The target was immunity protein 26 of a bacterial polymorphic toxin system.

Target sequence: MAARKKKWNIGDLFTVPLQDHSFSIGRVVGFEPKALNSAICAFYAHHVDAVPDNEIILSDNELISVLFVTRDLLDSGDWKVFSASSNVFHLDKYIDLSSLRSNGFIGVKSIGSGLIIELMNAYYKLSPWNDYFNPNYLDSLILSPDKKPKDVILK

Starting minibinder sequence: MSKDAFMDDEILGQTDTEVAIRLSRGKLVVGPNTEDVFANLSLFERLSREVSEEEAAEIAAELIREAAQ

Predicted starting complex, target first:
């Protein structure tokens, strides 16, 4: 179990399958064994009908969130890696890793991969934005209020 | 039924061997902190124990002090 060879690398682009069988796009931007063995992923407002054959160049304007996430769907391949990325992601703009490492990642939340699917379903109006015990929970997952899509479904 | 049970886990304190976590909805657990345990979340669940808020605060403070040594 321990030391299993992971099937993804920092820089990889992957699909997040949505409930209508379309996909959104994620990017592996870090990996922290000391943060509950979490991947760090960027998620984008980039929506496709099929797993891409080639690299997609993702712009900062499309960036929705940067989160520590559970690696289970990356490991299983349900989040399917389709390309490496040719550009650099500047993770230090969003997360101060050296500070987090020095304090043992206190306060870091590792987000379940299934919840990321729910975030992206809600982003594309496939499910309600506020169907959680805390109705603002999905707002807490995005980088800023201006990243929230207009006209989300409300329960 | 809440959709956010087990949706995120917050690290409260850790050493190389132990971690204290606040699970979604406030459940507090202490368990082993090894890479192979978190490669299989059901293994972590079996090896961890639930603690009260008071215990969690005390354990997290101990883990933070131990890690700083």
């Amino acid at each position: 179990m321990a030391a299993r060879k992971k099937k993804w690398n920092i820089g990889d682009l992957f699909t997040v399958p949505l409930q209508d069988h379309s996909f959104s796009i994620g990017r592996v931007v870090g990996f922290e064994p000391k943060a509950l063995n979490s991947a760090i992923c960027a998620f984008y407002a980039h929506h496709v009908d099929a797993v891409p054959d080639n690299e997609i160049i993702l712009s900062d304007n499309e960036l929705i969130s940067v989160l520590f996430v559970t690696r289970d769907l990356l490991d299983s391949g349900d989040w399917k890696v389709f390309s490496a990325s040719s550009n650099v992601f500047h993770l230090d703009k969003y997360i101060d890793l050296s500070s987090l490492r020095s304090n043992g990642f206190i306060g870091v939340k590792s987000i379940g991969s299934g919840l990321i699917i729910e975030l992206m379903n809600a982003y594309y109006k496939l499910s309600p934005w506020n169907d959680y015990f805390n109705p603002n929970y999905l707002d807490s997952l995005i980088l800023s209020p201006d990243k929230k899509p207009k006209d989300v479904i409300l329960k | 039924m809440s959709k956010d049970a087990f949706m995120d886990d917050e690290i409260l304190g850790q050493t190389d061997t132990e971690v204290a976590i606040r699970l979604s909805r406030g459940k507090l657990v202490v368990g082993p902190n090894t890479e192979d345990v978190f490669a299989n979340l059901s293994l972590f669940e079996r090896l961890s124990r639930e603690v009260s808020e008071e215990e969690a605060a005390e354990i997290a403070a101990e883990l933070i002090r131990e890690a700083a040594q």

All structures and binding effects described here were predicted by computation, and none was measured.

## Candidate 1: E10S

E10S shortened a glutamate in the binder's first strand that lay against target G107 and K109. The change was predicted to weaken binding greatly, so the starting design remained the reference. No reliable pose emerged for the serine variant. The glutamate's reach, and perhaps its negative charge beside K109, may have helped to position the strand.

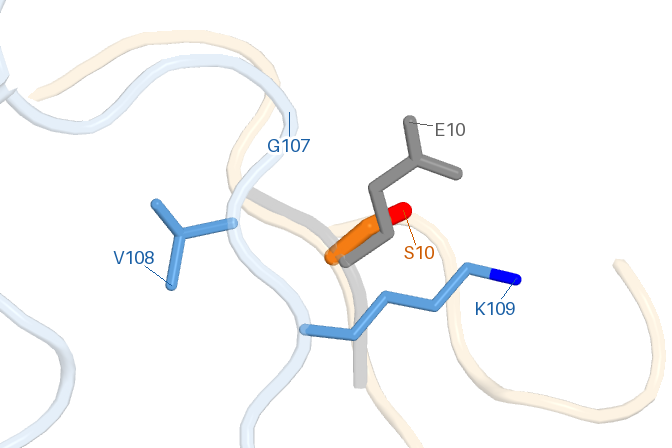
E10S, with the old side chain in gray, the new one in orange and target G107, V108 and K109 in blue. Only one of the repeated predictions is pictured each time, with dashes for its possible hydrogen bonds; the text follows the consensus of the predictions, so the two can differ.

## Candidate 2: D9L

In the same strand, D9L replaced an aspartate whose only contact was a backbone hydrogen bond with target S110. Predicted binding was much improved, and this candidate became the reference. Leucine kept the bond and packed against target L36, probably a better partner for a hydrocarbon than for a carboxylate. Elsewhere, binder M7 and S24 gained contact with target F133 and binder I11 with target I106, while binder K3 left target D131.

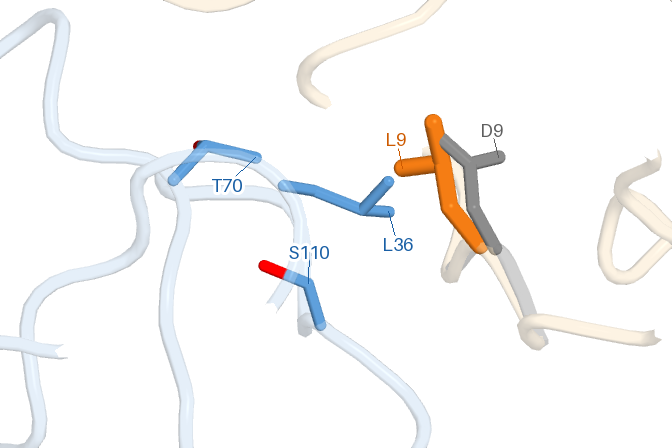
D9L beside target L36, T70 and S110.

## Candidate 3: D4F

D4F altered an aspartate in the binder's N-terminal loop that had no consistent contact with the target. It was predicted to strengthen binding and joined D9L in the reference. Phenylalanine only grazed target G112. Binder D8 regained its packing against target K109, while binder F6 and M7 lost target E118 and F133, respectively. These contacts did not readily explain the gain.

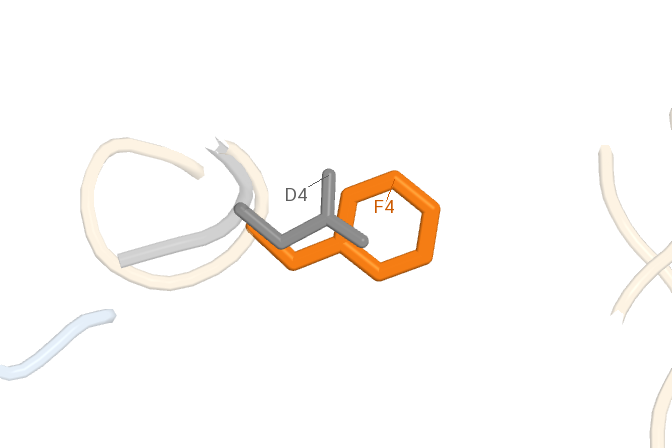
D4F, with no target residue near enough to be drawn.

## Candidate 4: D8E

D8E lengthened a first-strand aspartate that rested against target K109, I111 and Y137 and hydrogen-bonded to Y137. Predicted binding was essentially unchanged, and the reference kept D8. Glutamate formed a salt bridge with K109 and retained the Y137 bond but lost contact with I111. The new charge pair apparently offered little net benefit.

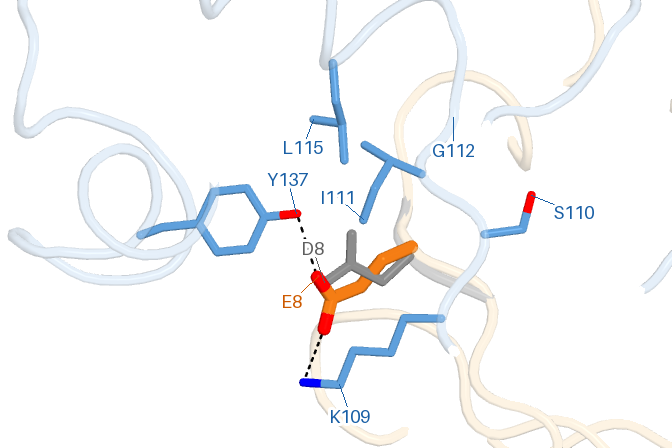
D8E among target K109, S110, I111, G112, L115 and Y137.

## Candidate 5: F4Q

F4Q put a polar amide in place of the loop phenylalanine that brushed target G112. This was predicted to diminish binding, so F4 stayed. Glutamine made the same marginal contact. With both aspartate and glutamine faring worse than phenylalanine, the loop may have benefited from a hydrophobic or aromatic residue here, though the contacts did not show why.

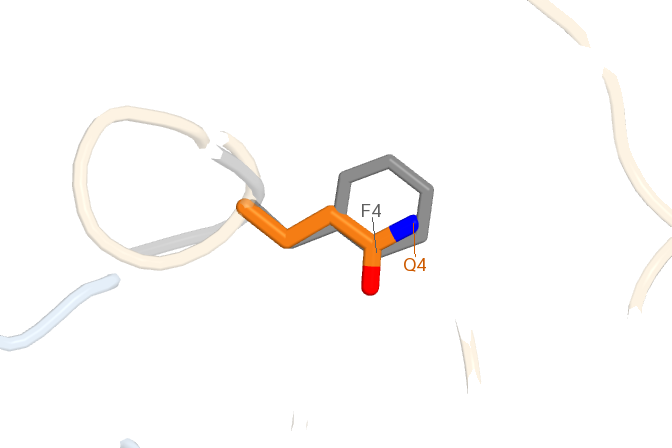
F4Q, with no target residue within drawing distance.

## Candidate 6: A5M

A5M enlarged a loop alanine whose backbone hydrogen-bonded to those of target S113, G114 and L115. The change was predicted to be tolerated without advantage and was not kept. Methionine reached target L73, but the L115 bond disappeared and binder M1 lost its own contact with L73. One methionine seemed simply to have displaced the other.

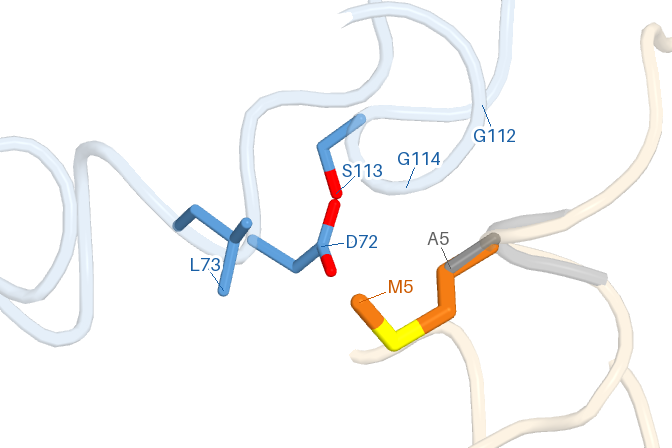
A5M near target D72, L73, G112, S113 and G114.

## Candidate 7: D8I+E35L

D8I+E35L made two acidic binder positions hydrophobic. D8 had touched target K109, I111 and Y137, hydrogen-bonding to the last, while E35 in the first helix met target N37 through packing and a backbone hydrogen bond. The pair was predicted to be severely damaging and was dropped.

Isoleucine kept the packing without the Y137 bond, and leucine had no stable target contact. The binder shifted: its S2 and F6 gained target D72 and L115, while its I11, D16 and S24 lost target I106, K34 and F133, respectively. Losing the hold on N37 may have contributed, but neither change was tested alone.

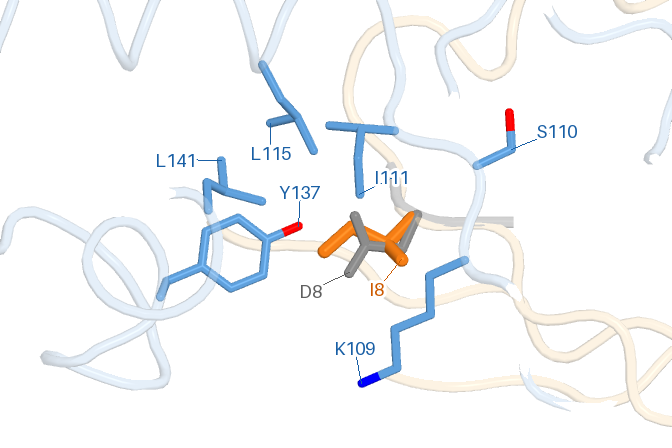
D8I with target K109, S110, I111, L115, Y137 and L141.

## Candidate 8: E35T

E35T placed a small polar residue at the helix position that touched target N37. Predicted binding stayed about the same, and the reference retained E35. Threonine preserved both the packing and the backbone hydrogen bond, suggesting that neither glutamate's length nor its charge was needed.

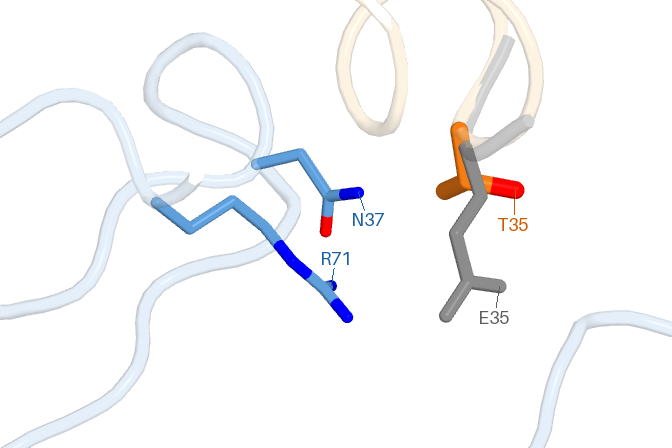
E35T next to target N37 and R71.

## Candidate 9: G13S+L41F

G13S+L41F changed a first-strand glycine that skimmed target I106 and a second-helix leucine that leaned on target T70. Predicted binding was sharply reduced, and neither change was carried forward. Both new residues kept those contacts, but binder I11 and I64 parted from target I106. Added bulk at either position could have disturbed the fit.

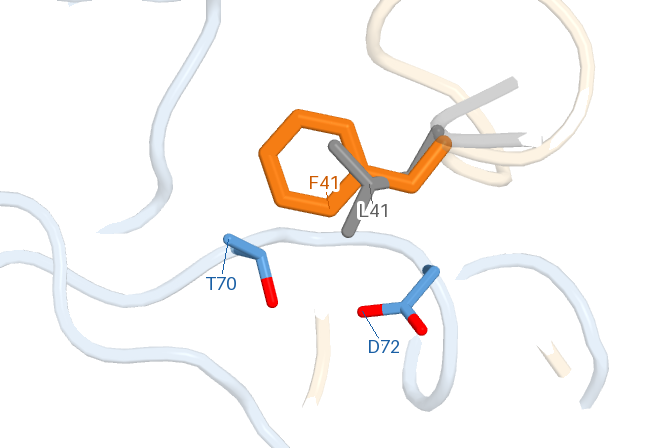
L41F beside target T70 and D72.

## Candidate 10: R25D+F38V

R25D+F38V reversed the charge of a loop residue lying against target F133 and shrank a first-helix residue touching target L36. Together they were predicted to boost binding, and both entered the reference. Aspartate scarcely reached F133, whereas valine still packed against L36. Binder M7 recovered its contact with F133, and binder A39 met target N37. The smaller side chains may have let their neighbors settle closer, although the gain could not be assigned to either change.

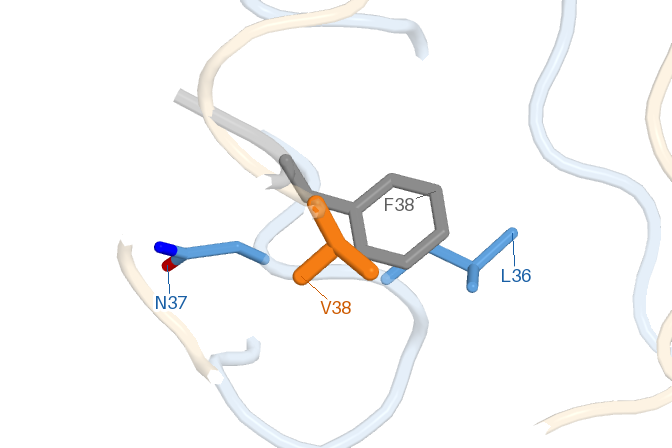
F38V with target L36 and N37.

## Candidate 11: D16E+I21V

D16E+I21V extended a loop aspartate that formed a salt bridge with target K34 and trimmed a second-strand isoleucine touching target L36. The combination was predicted to be tolerated, with no gain, and was not adopted. Glutamate lost the salt bridge and only brushed K34, valine still reached L36, and binder I11 lost target I106. The bridge therefore appeared dispensable, at least in this pairing.

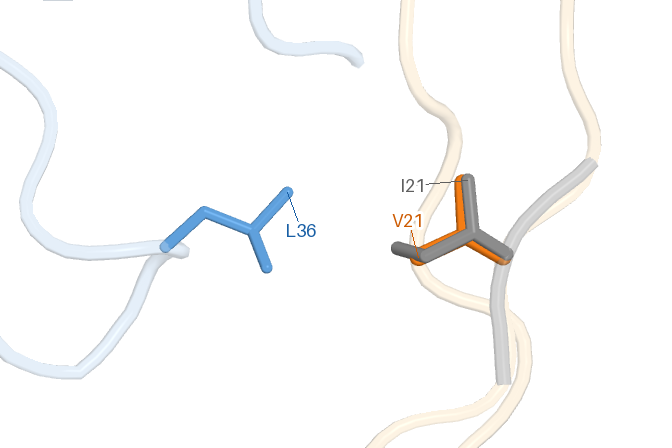
I21V beside target L36.

## Candidate 12: M7L

M7L replaced a loop methionine that contacted target F133 and shared a backbone hydrogen bond with target G112. Predicted binding was effectively unchanged, so M7 remained. Leucine reproduced both interactions, though binder I11 again lost target I106. Either hydrophobic side chain seemed adequate beside the aromatic ring.

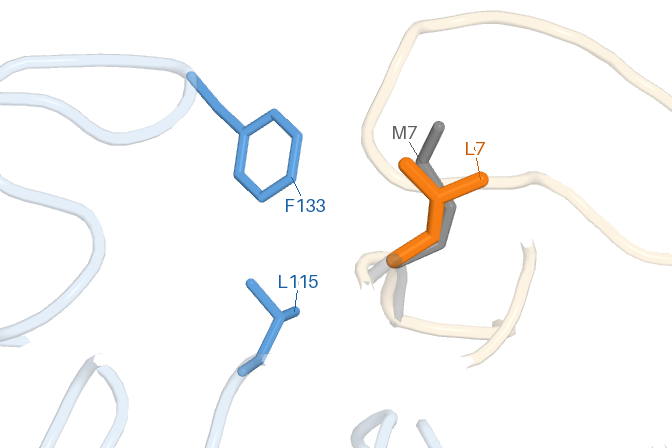
M7L near target L115 and F133.

## Candidate 13: D8E

D8E recurred on the reference that now carried R25D+F38V, where D8 still touched target K109, I111 and Y137 and bonded to Y137. Once more it was predicted to be tolerated and was not retained. This time glutamate kept all those contacts while adding the K109 salt bridge. That suggested the bridge itself was worth little, as is common for charge pairs exposed to water.

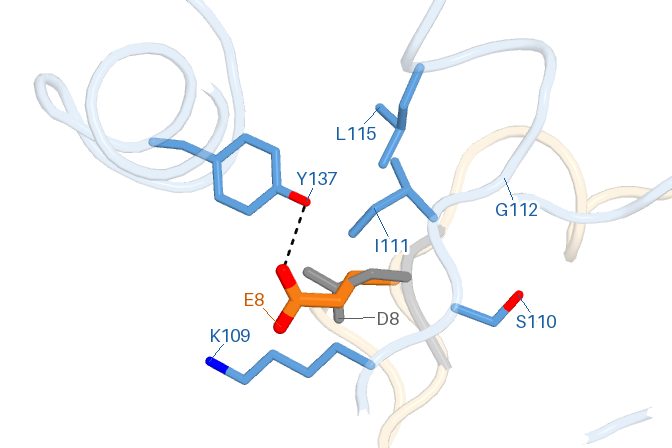
D8E with target K109, S110, I111, G112, L115 and Y137.

## Candidate 14: D8W

D8W put a large aromatic residue in place of the same aspartate beside target K109, I111 and Y137. Predicted binding was about level with the reference, which stayed as it was. Tryptophan kept the packing and reached target L141 but lacked the Y137 hydrogen bond. Binder F6 and S24 bonded to Y137 instead, while binder M7 and S24 lost target F133. These gains and losses may have offset each other.

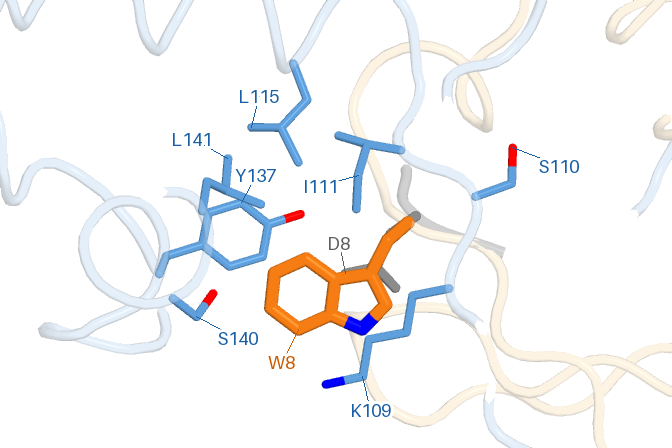
D8W among target K109, S110, I111, L115, Y137, S140 and L141.

## Candidate 15: M1W+Q14Y

M1W+Q14Y replaced the binder's first residue, which touched target L73, and a first-strand glutamine that hydrogen-bonded to the backbones of target K34 and G104. The pair was predicted to weaken binding and was set aside.

Tryptophan contacted target L73 and G114. Tyrosine kept the G104 bond and lay against target G104 and I106, but no longer bonded to K34. Binder D16 also lost its K34 salt bridge, binder A5 its bond to target S113, and binder I11 its contact with target F105. Either bulky ring may have cost more in existing contacts than it added.

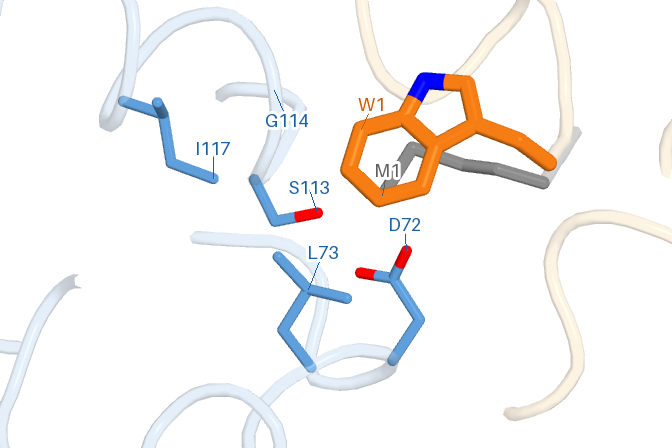
M1W near target D72, L73, S113, G114 and I117.

## Candidate 16: I21V

I21V, now alone, shortened the second-strand isoleucine resting on target L36. Predicted binding was much the same, and the reference kept I21. Valine still reached L36, while binder I11 lost target I106. As in candidate 11, the smaller branched side chain appeared sufficient.

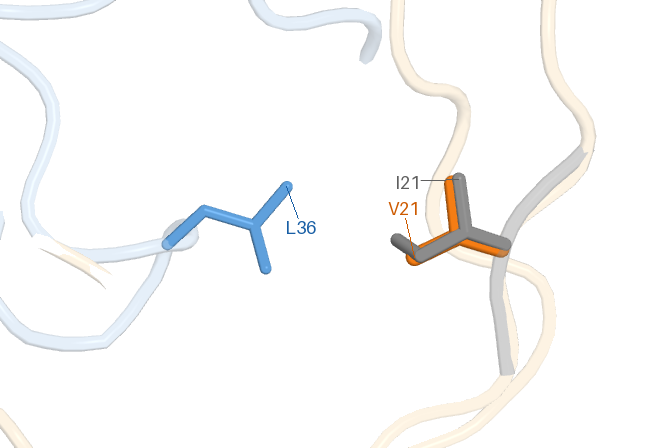
I21V next to target L36.

## Candidate 17: L41Y

L41Y introduced an aromatic ring at the second-helix leucine touching target T70. It was predicted to be damaging and was not kept. Tyrosine still met T70, but binder E35 lost its backbone hydrogen bond to target N37, and binder I11 lost target I106. Taken with candidate 9, this suggested that a ring fitted poorly here. The I11 loss alone was an unlikely cause, since tolerated candidates shared it.

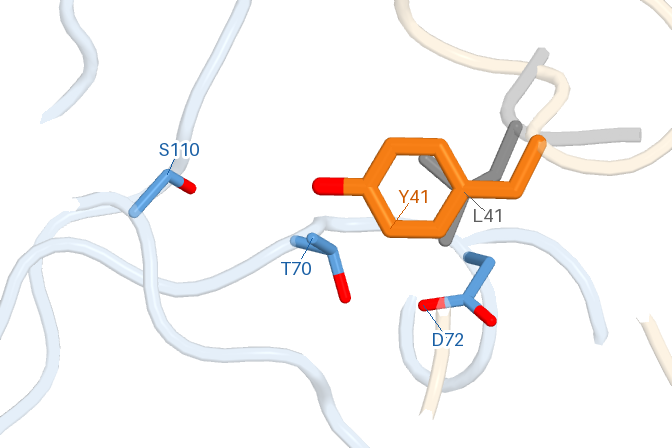
L41Y with target T70, D72 and S110.

## The resulting design

The best design was candidate 10, carrying D4F+D9L+R25D+F38V, and its predicted binding was greatly improved over the start.

Final sequence: MSKFAFMDLEILGQTDTEVAIRLSDGKLVVGPNTEDVVANLSLFERLSREVSEEEAAEIAAELIREAAQ

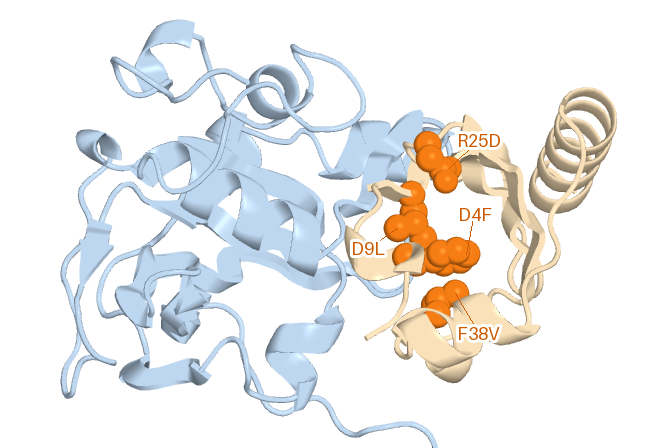
The whole final complex, with the target in pale blue, the binder in pale orange and side chains that differ from the start as orange spheres.

## What the predictions favored

The confidently modelled interface centered on backbone pairing of binder A5, M7, L9 and I11 with the target stretch from G107 to L115. Beside it, hydrophobic binder residues L9, I11, V19, I21 and V38 gathered around target L36, while binder I11 and I64 covered target I106. The clearest preferences in the binder were leucine over aspartate at position 9 and glutamate over serine at position 10, next to target K109. The predictions also favored phenylalanine at position 4, for unclear reasons, and D25 with V38 as a pair.

Other binder positions had more latitude. Position 8 accepted aspartate, glutamate or tryptophan, position 5 alanine or methionine, position 7 methionine or leucine, and position 21 isoleucine or valine. Position 35 accepted glutamate or threonine, both of which held target N37.

The predictions argued against tyrosine at binder position 41 and against G13S+L41F, M1W+Q14Y and D8I+E35L. Overall, they favored an intact paired strand and aliphatic packing around target L36, whereas extra bulk near target T70 or L73, or an added salt bridge to target K109, brought no predicted gain.